# Design review: an antibody Fv against a Rhizobiaceae DUF982 protein

The target was a DUF982 domain-containing protein from Rhizobiaceae.

Target sequence: MAEIRKWARPISFVSPLTGDYRTIESASDAIAVLRGAGWPVQAGKQLREARKICVEVIDGKRPPAEARRAFIAAAVEAHVFVKEK

Starting Fv, with the heavy chain (HC) and light chain (LC) each numbered sequentially: VH: QVQLVQSGAEVKKPGASVKVSCKASGYTFTDTDMHWVRQAPGQGLEWMGYIYPRSGYTKYNEKFRGKATMTSDTSASTAYMELSSLRSDDTAVYYCARYNLIRGGLDYWGQGTTVTVSS VL: DIVMTQSPSTLSASVGDRVTITCKASQDIYTDLAWYQQKPGKAPKLLISDATSLRSGVPSRFSGSGSGTEFTLTISSLQPDDFATYFCQQYDLYPFTFGQGTKLEIK

Computed backbone of the complex, before any changes:
Amino acid sequence: MAEIRKWARPISFVSPLTGDYRTIESASDAIAVLRGAGWPVQAGKQLREARKICVEVIDGKRPPAEARRAFIAAAVEAHVFVKEK
Amino acid sequence: QVQLVQSGAEVKKPGASVKVSCKASGYTFTDTDMHWVRQAPGQGLEWMGYIYPRSGYTKYNEKFRGKATMTSDTSASTAYMELSSLRSDDTAVYYCARYNLIRGGLDYWGQGTTVTVSS
Amino acid sequence: DIVMTQSPSTLSASVGDRVTITCKASQDIYTDLAWYQQKPGKAPKLLISDATSLRSGVPSRFSGSGSGTEFTLTISSLQPDDFATYFCQQYDLYPFTFGQGTKLEIK
Repeated sequence: MAEIRKWARPISFVSPLTGDYRTIESASDAIAVLRGAGWPVQAGKQLREARKICVEVIDGKRPPAEARRAFIAAAVEAHVFVKEK
Repeated sequence: QVQLVQSGAEVKKPGASVKVSCKASGYTFTDTDMHWVRQAPGQGLEWMGYIYPRSGYTKYNEKFRGKATMTSDTSASTAYMELSSLRSDDTAVYYCARYNLIRGGLDYWGQGTTVTVSS
Repeated sequence: DIVMTQSPSTLSASVGDRVTITCKASQDIYTDLAWYQQKPGKAPKLLISDATSLRSGVPSRFSGSGSGTEFTLTISSLQPDDFATYFCQQYDLYPFTFGQGTKLEIK
């Protein structure tokens, strides 16, 4: 699937490591943050689950809202502050 | 399409330094990490670290901390790796490779830069 | 550091053979496993990521399987172009680490 399916309520993320600001509107945005240099931890059950769910959403196997919820769960696990819009 | 073009081969004496360049094209250079991998003659692959060009953030394999310094020039879409205090066991091919944040893996590689350190 | 161990180190095979290369991780890496092919004098080429996902442009005779600590790369019918060295690599935790490589040679 090449199309990006966006969720209605974006998430704002500022990396505690890099200072990057990201607006997260899709599973593609989310997994790029979760794997990117700016994510503060390498391990965690919610982190791995969120990456899996994001890929499945990108592949059209799950609805986008599941990736959004999974990203938030990974942020809670990592003690990363995110702002929901 | 995505292309990584590295600088040419280098022959150095022990104690010198070398700076290898990796010019990226075909994608937005600041969107993902640039990794460096070395391969000594007849040996396997060793991950050296990465740079995130957007911010300059780096992460090094502990083995290469103090040996390698990774930088980038976002206006030139070019990553650099400098090796200091060269020794004969730094002789290797050095690759830059792009990390795919979506699917995982190092999906595009430079052609490699051979660094030979001999007395 | 996560140690990646490949077996065999060298594999002799004939065109048309089915070959299997095994990669074992020293701890659970889930599915964060890539396979690379490298020919002499060339950069490695990514074949498979996420343990099983075949990259675009890679022939369908290549397949990957496994999760956790044990992974396999299979070539269903070996072609002349497939004689190369193969590396597995984990990207679950830094430092990223490669297996020592498997050289696939013509018998």

All structures and binding outcomes here were computed, with no experimental measurements behind them.

## HC I102G + LC L93T

Judged against the starting design, which served as the first template, HC I102G + LC L93T conferred greatly diminished predicted binding. HC Ile102, in CDR-H3, had packed against target Ser28 and Ile31 and formed a backbone hydrogen bond to target Arg35. LC Leu93, in CDR-L3, had rested on target Gln42. The candidate could not be placed reliably on the target. Both substitutions removed hydrophobic surface, and glycine may also have loosened the loop, but their effects could not be separated.

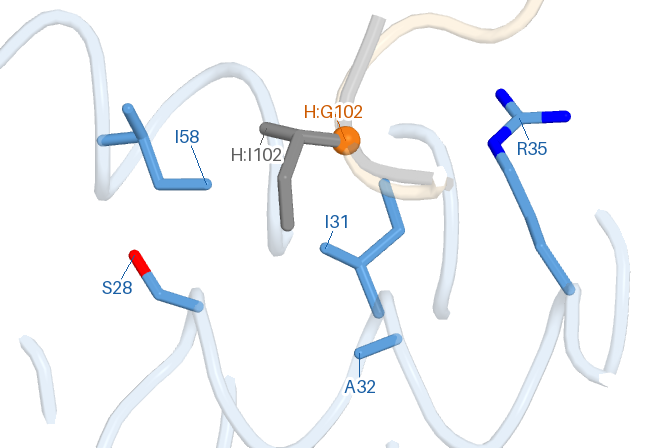
HC I102G beside target Ser28, Ile31 and Arg35, with the old side chain in gray, the new in orange and the target's residues in blue. Throughout, dashed lines are the polar contacts of just the one model drawn; the text counts only contacts that most of the models share.

## HC R103N

HC R103N rendered the binder far less potent in the predictions. In the template, this CDR-H3 arginine formed a salt bridge with Asp59 on a target helix. Asparagine, being short and neutral, could not supply that charge pairing, which may explain why no dependable complex emerged.

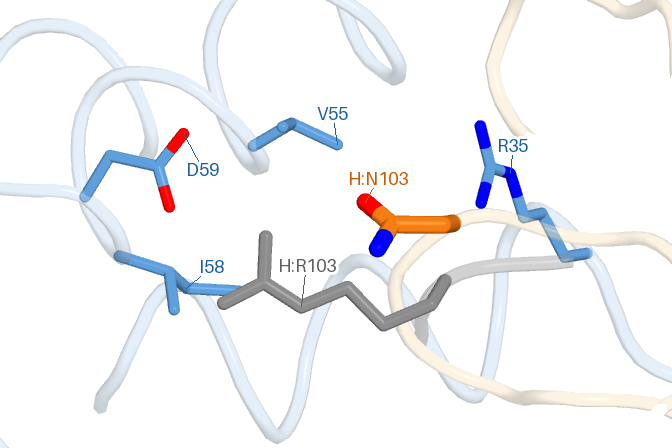
HC R103N with target Arg35, Val55, Ile58 and Asp59.

## HC L101F + HC R103M

HC L101F + HC R103M seemed to hurt predicted binding badly. HC Leu101, also in CDR-H3, had packed against target Ala32 and Arg35, with a backbone hydrogen bond to the latter. Phenylalanine put a rigid ring there, while methionine removed the charge that paired with target Asp59. The candidate's binding mode was uncertain, and either substitution could have been responsible.

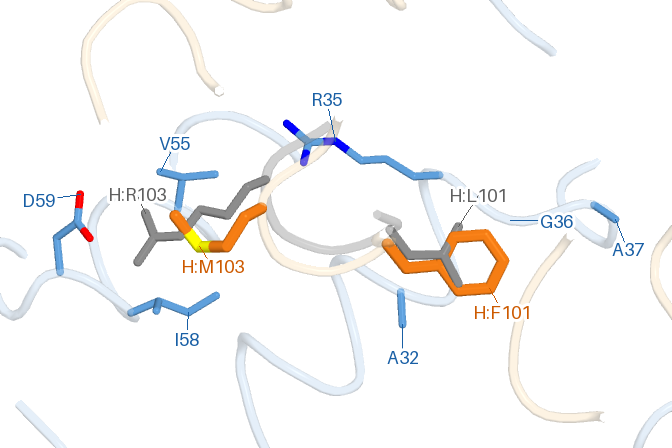
HC L101F + HC R103M with target Ala32, Arg35 and Asp59.

## HC Y99R + HC G104A

With HC Y99R + HC G104A applied, predicted binding was roughly maintained. Both CDR-H3 positions had only grazed target Arg35, and HC Ala104 still did. HC Arg99 hydrogen-bonded to that residue's backbone but also brought a like charge close to it.

Elsewhere, HC Tyr57 gained packing on target Ala37, HC Leu101 reached target Gly36, and LC Asp50 paired with target Arg35, while HC Ile102 lost target Ser28. Gains and costs may have cancelled, and the pair was not carried forward.

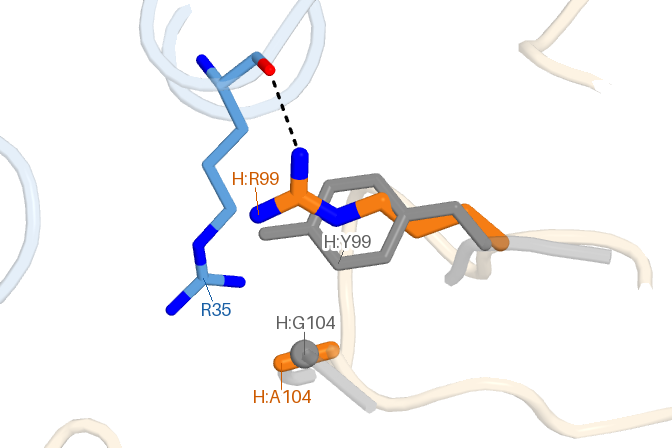
HC Y99R + HC G104A beside target Arg35.

## HC L101Y

The binding call for HC L101Y was a large predicted loss. Leucine had fitted against target Ala32 and Arg35, whereas tyrosine left the complex poorly defined. This single substitution suggested that the helical surface there had little room for a large aromatic ring, consistent with the earlier phenylalanine candidate.

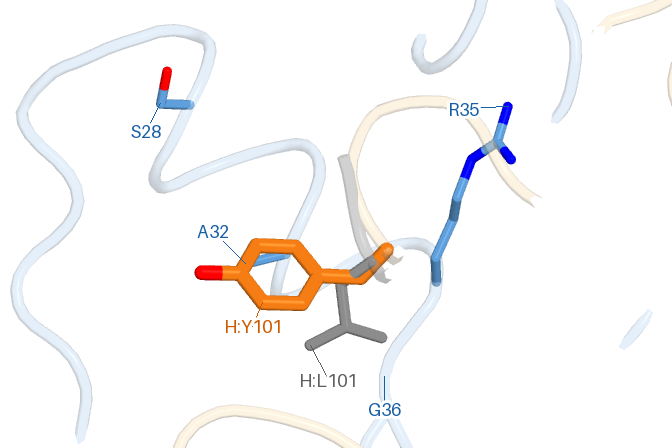
HC L101Y with target Ser28, Ala32, Arg35 and Gly36.

## HC R103L

Carrying HC R103L, the binder was predicted to bind worse than the template. Leucine could not replace the salt bridge to target Asp59, and no trustworthy placement was found. The drop was smaller than with asparagine, perhaps because a hydrophobic side chain better suited nearby target Val55 and Ile58. Still, every candidate lacking this arginine fell behind.

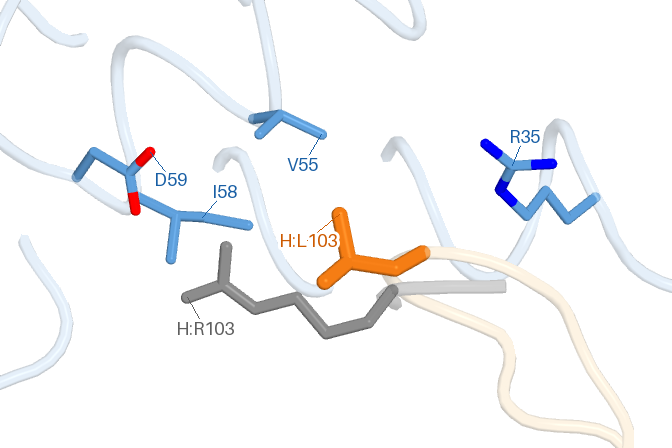
HC R103L with target Val55, Ile58 and Asp59.

## HC I102W

Judged against the template, HC I102W conferred sharply diminished computed binding. Isoleucine had lain against target Ser28 and Ile31, and the tryptophan candidate had no reliable orientation. The indole was probably too bulky for this patch and may have disturbed the backbone hydrogen bond to target Arg35.

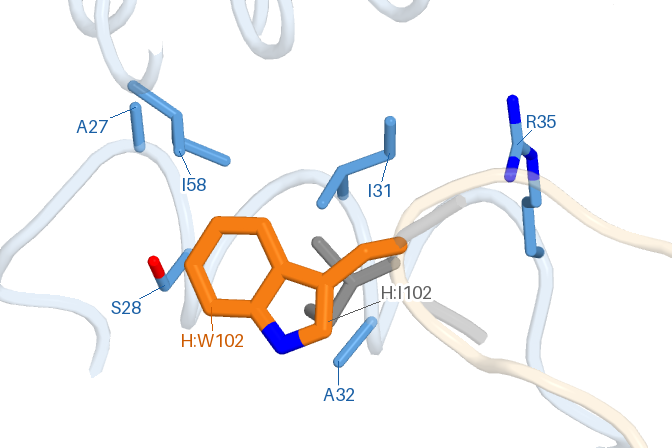
HC I102W laid onto the template's pose, with target Ser28, Ile31 and Arg35.

## LC D92N

LC D92N rendered the binder neither clearly more nor less potent in the predictions. This CDR-L3 aspartate had formed salt bridges with target Arg48 and Arg51, whereas asparagine only brushed those residues and target Gln42. The contacts did not explain why losing the charge cost so little, although asparagine preserved size and polarity. The template kept aspartate.

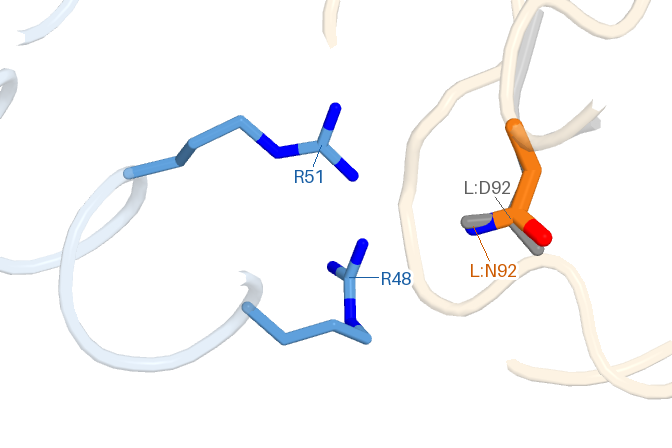
LC D92N with target Arg48 and Arg51.

## HC G104E

HC G104E seemed to hurt modelled binding severely. Glycine had sat at the edge of target Arg35, so an acid might have offered a charge partner, yet no convincing complex formed. Since alanine had been tolerated alongside HC Y99R, lack of space for a longer side chain was a plausible cause.

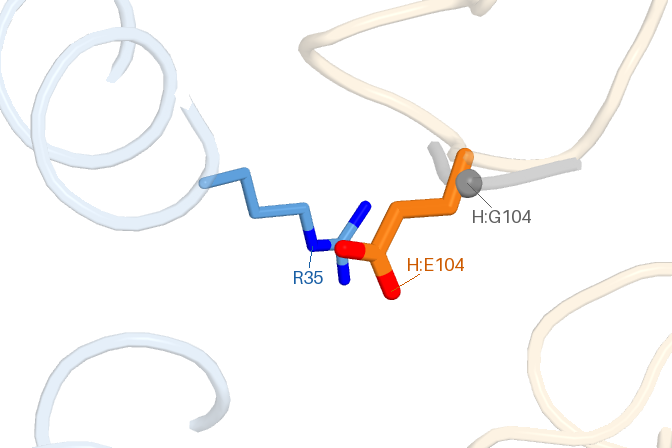
HC G104E laid onto the template's pose, beside target Arg35.

## LC T31L

With LC T31L applied, predicted binding was greatly enhanced. Threonine at this CDR-L1 position had made no consistent contact, while leucine packed against target Lys52 and Val55. Its branched hydrocarbon probably suited the patch formed by the valine and the lysine's aliphatic stem.

LC Tyr30 also reached target Lys52, LC Asp28 gained a backbone hydrogen bond to target Arg48, and LC Asp50 formed a salt bridge with target Arg35. HC Arg54, Tyr57 and Ile102 lost packing on target Asp20, Thr18 and Ile31, respectively, suggesting a shift toward the light chain. This candidate became the template.

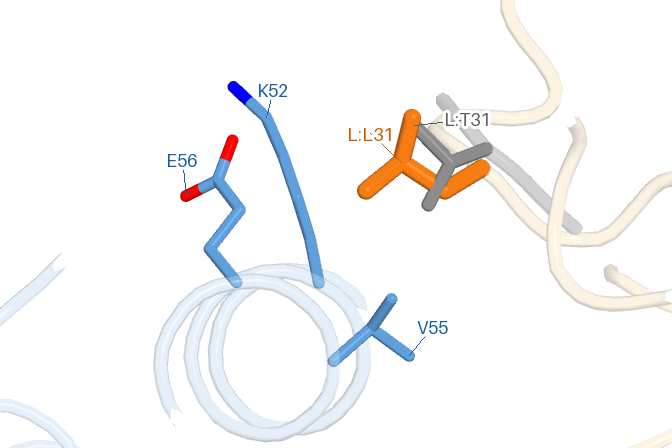
LC T31L with target Lys52, Val55 and Glu56, the old binder laid onto the new pose.

## HC G104W + LC Y91L

The predicted binding call for HC G104W + LC Y91L was a large loss against the new template. HC Gly104 and LC Tyr91, in CDR-L3, had each made only glancing contact with target Arg35, and the candidate's placement was unresolved. Crowding by tryptophan would fit the glutamate result, but removing the LC aromatic ring could also have contributed.

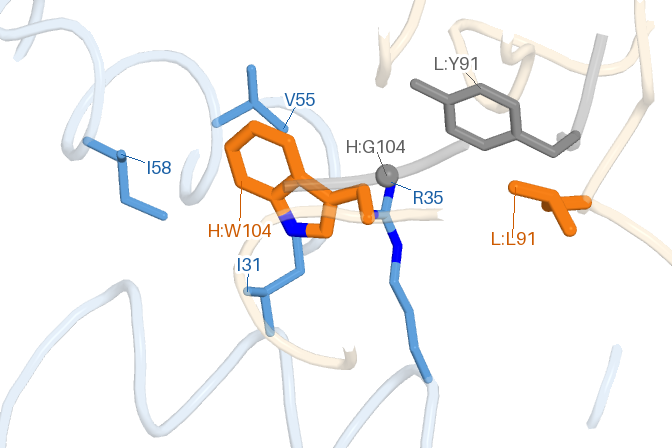
HC G104W + LC Y91L with target Ile31, Arg35, Val55 and Ile58.

## LC D92L

Carrying LC D92L, the binder was expected to bind far worse than the template. Aspartate had paired with target Arg48 and Arg51 and made a backbone hydrogen bond to the latter. Leucine gave no credible bound arrangement. Because asparagine had been tolerated, albeit on the earlier template, a nonpolar group beside these arginines was a likelier cause than lost charge alone.

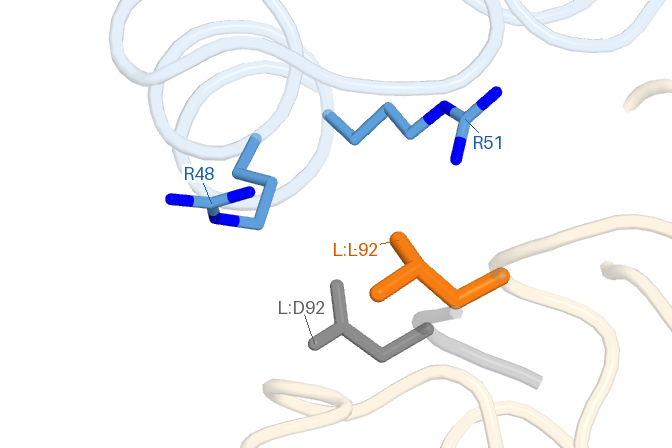
LC D92L with target Arg48 and Arg51.

## LC L93Q

Judged against the template, LC L93Q conferred much diminished predicted binding. Leucine by then packed against target Ala43 and Arg48, whereas glutamine merely skimmed target Gln42 and Arg48. LC Leu31 also lost target Lys52 and Val55, and LC Asp50 lost its packing on that valine, while HC Tyr57 and Ile102 regained target Thr18 and Ile31, respectively. The polar side chain appeared to undo much of the arrangement that had come with LC T31L.

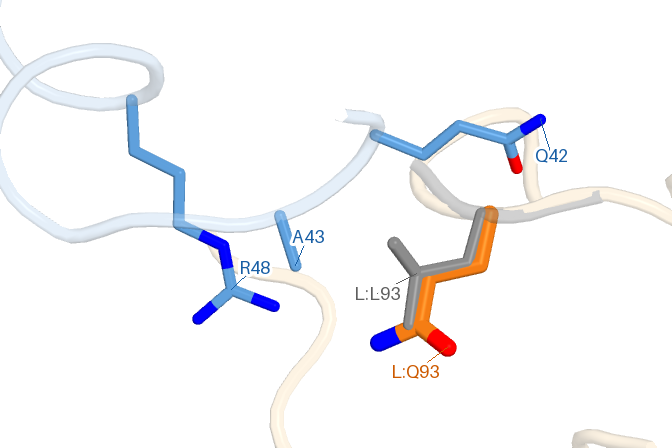
LC L93Q with target Gln42, Ala43 and Arg48, the old binder laid onto the new pose.

## LC R55K

LC R55K rendered the binder more potent in the predictions. Neither arginine nor lysine at this CDR-L2 position touched the target consistently, so the contacts did not explain the gain. The substitution joined LC T31L in the template.

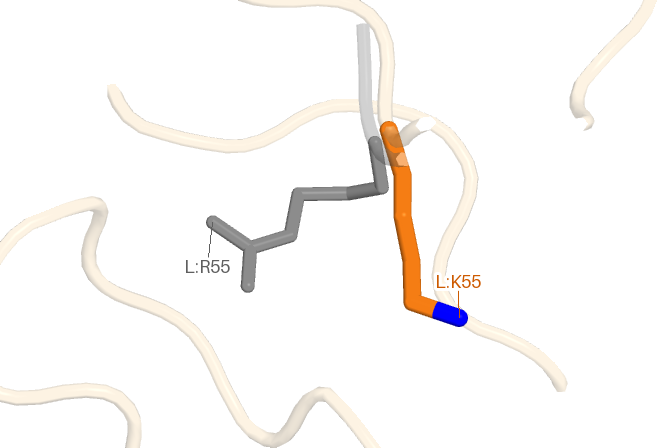
LC R55K, with no target residue close enough to be drawn.

## HC Y57I + LC Y94R

HC Y57I + LC Y94R seemed to help predicted binding relative to that template. In CDR-H2, isoleucine kept tyrosine's packing on target Ala37 and added target Leu17, a natural hydrophobic partner. In CDR-L3, arginine kept the packing on target Gln42 and added a backbone hydrogen bond to it.

LC Leu93 also regained target Gln42, while HC Tyr50 lost target Ala37 and HC Leu101 lost its backbone hydrogen bond to target Arg35. Closer engagement of the target's loops may have outweighed those losses, though neither substitution was tested alone. Both were kept.

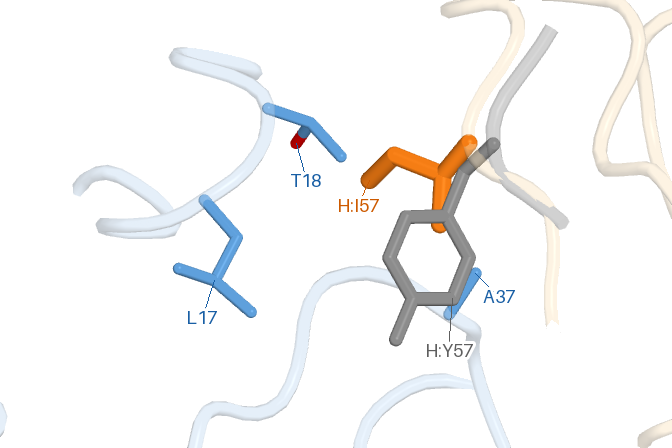
HC Y57I with target Leu17, Thr18 and Ala37.

## HC Y57I + LC T31L + LC R55K + LC Y94R

The best design overall combined these substitutions and was predicted to bind far better than the starting Fv.

Final sequence: VH: QVQLVQSGAEVKKPGASVKVSCKASGYTFTDTDMHWVRQAPGQGLEWMGYIYPRSGITKYNEKFRGKATMTSDTSASTAYMELSSLRSDDTAVYYCARYNLIRGGLDYWGQGTTVTVSS VL: DIVMTQSPSTLSASVGDRVTITCKASQDIYLDLAWYQQKPGKAPKLLISDATSLKSGVPSRFSGSGSGTEFTLTISSLQPDDFATYFCQQYDLRPFTFGQGTKLEIK

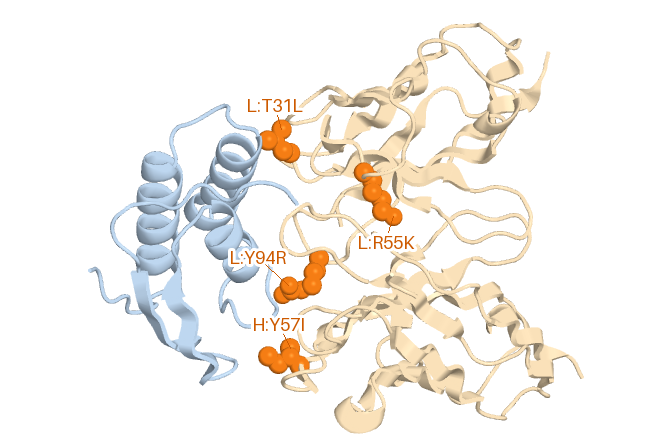
The final complex, with the target in pale blue, the binder in pale orange and the side chains that differ from the start as orange spheres.

On the heavy chain, the predictions favored the original CDR-H3: aliphatic Leu101 and Ile102 against the target helix bearing Ser28, Ala32 and Arg35, a positive HC Arg103 opposite target Asp59, and a small residue at HC position 104.

On the light chain, they favored hydrophobic Leu31 against target Lys52, Val55 and Glu56, and LC Leu93 against target Gln42, Ala43 and Arg48. Acidic LC Asp32, Asp50 and Asp92 met the basic cluster of target Arg35, Arg48 and Arg51, although polarity without charge had sufficed at LC position 92 in the starting design. HC Ile57 and LC Arg94 were favored as a pair at the target's loops, and LC Lys55 for no evident structural reason.

The substitutions to avoid, on these predictions, were aromatics at HC positions 101 and 102, neutral residues at HC 103, large side chains at HC 104, a hydrophobic residue at LC 92 and a polar one at LC 93.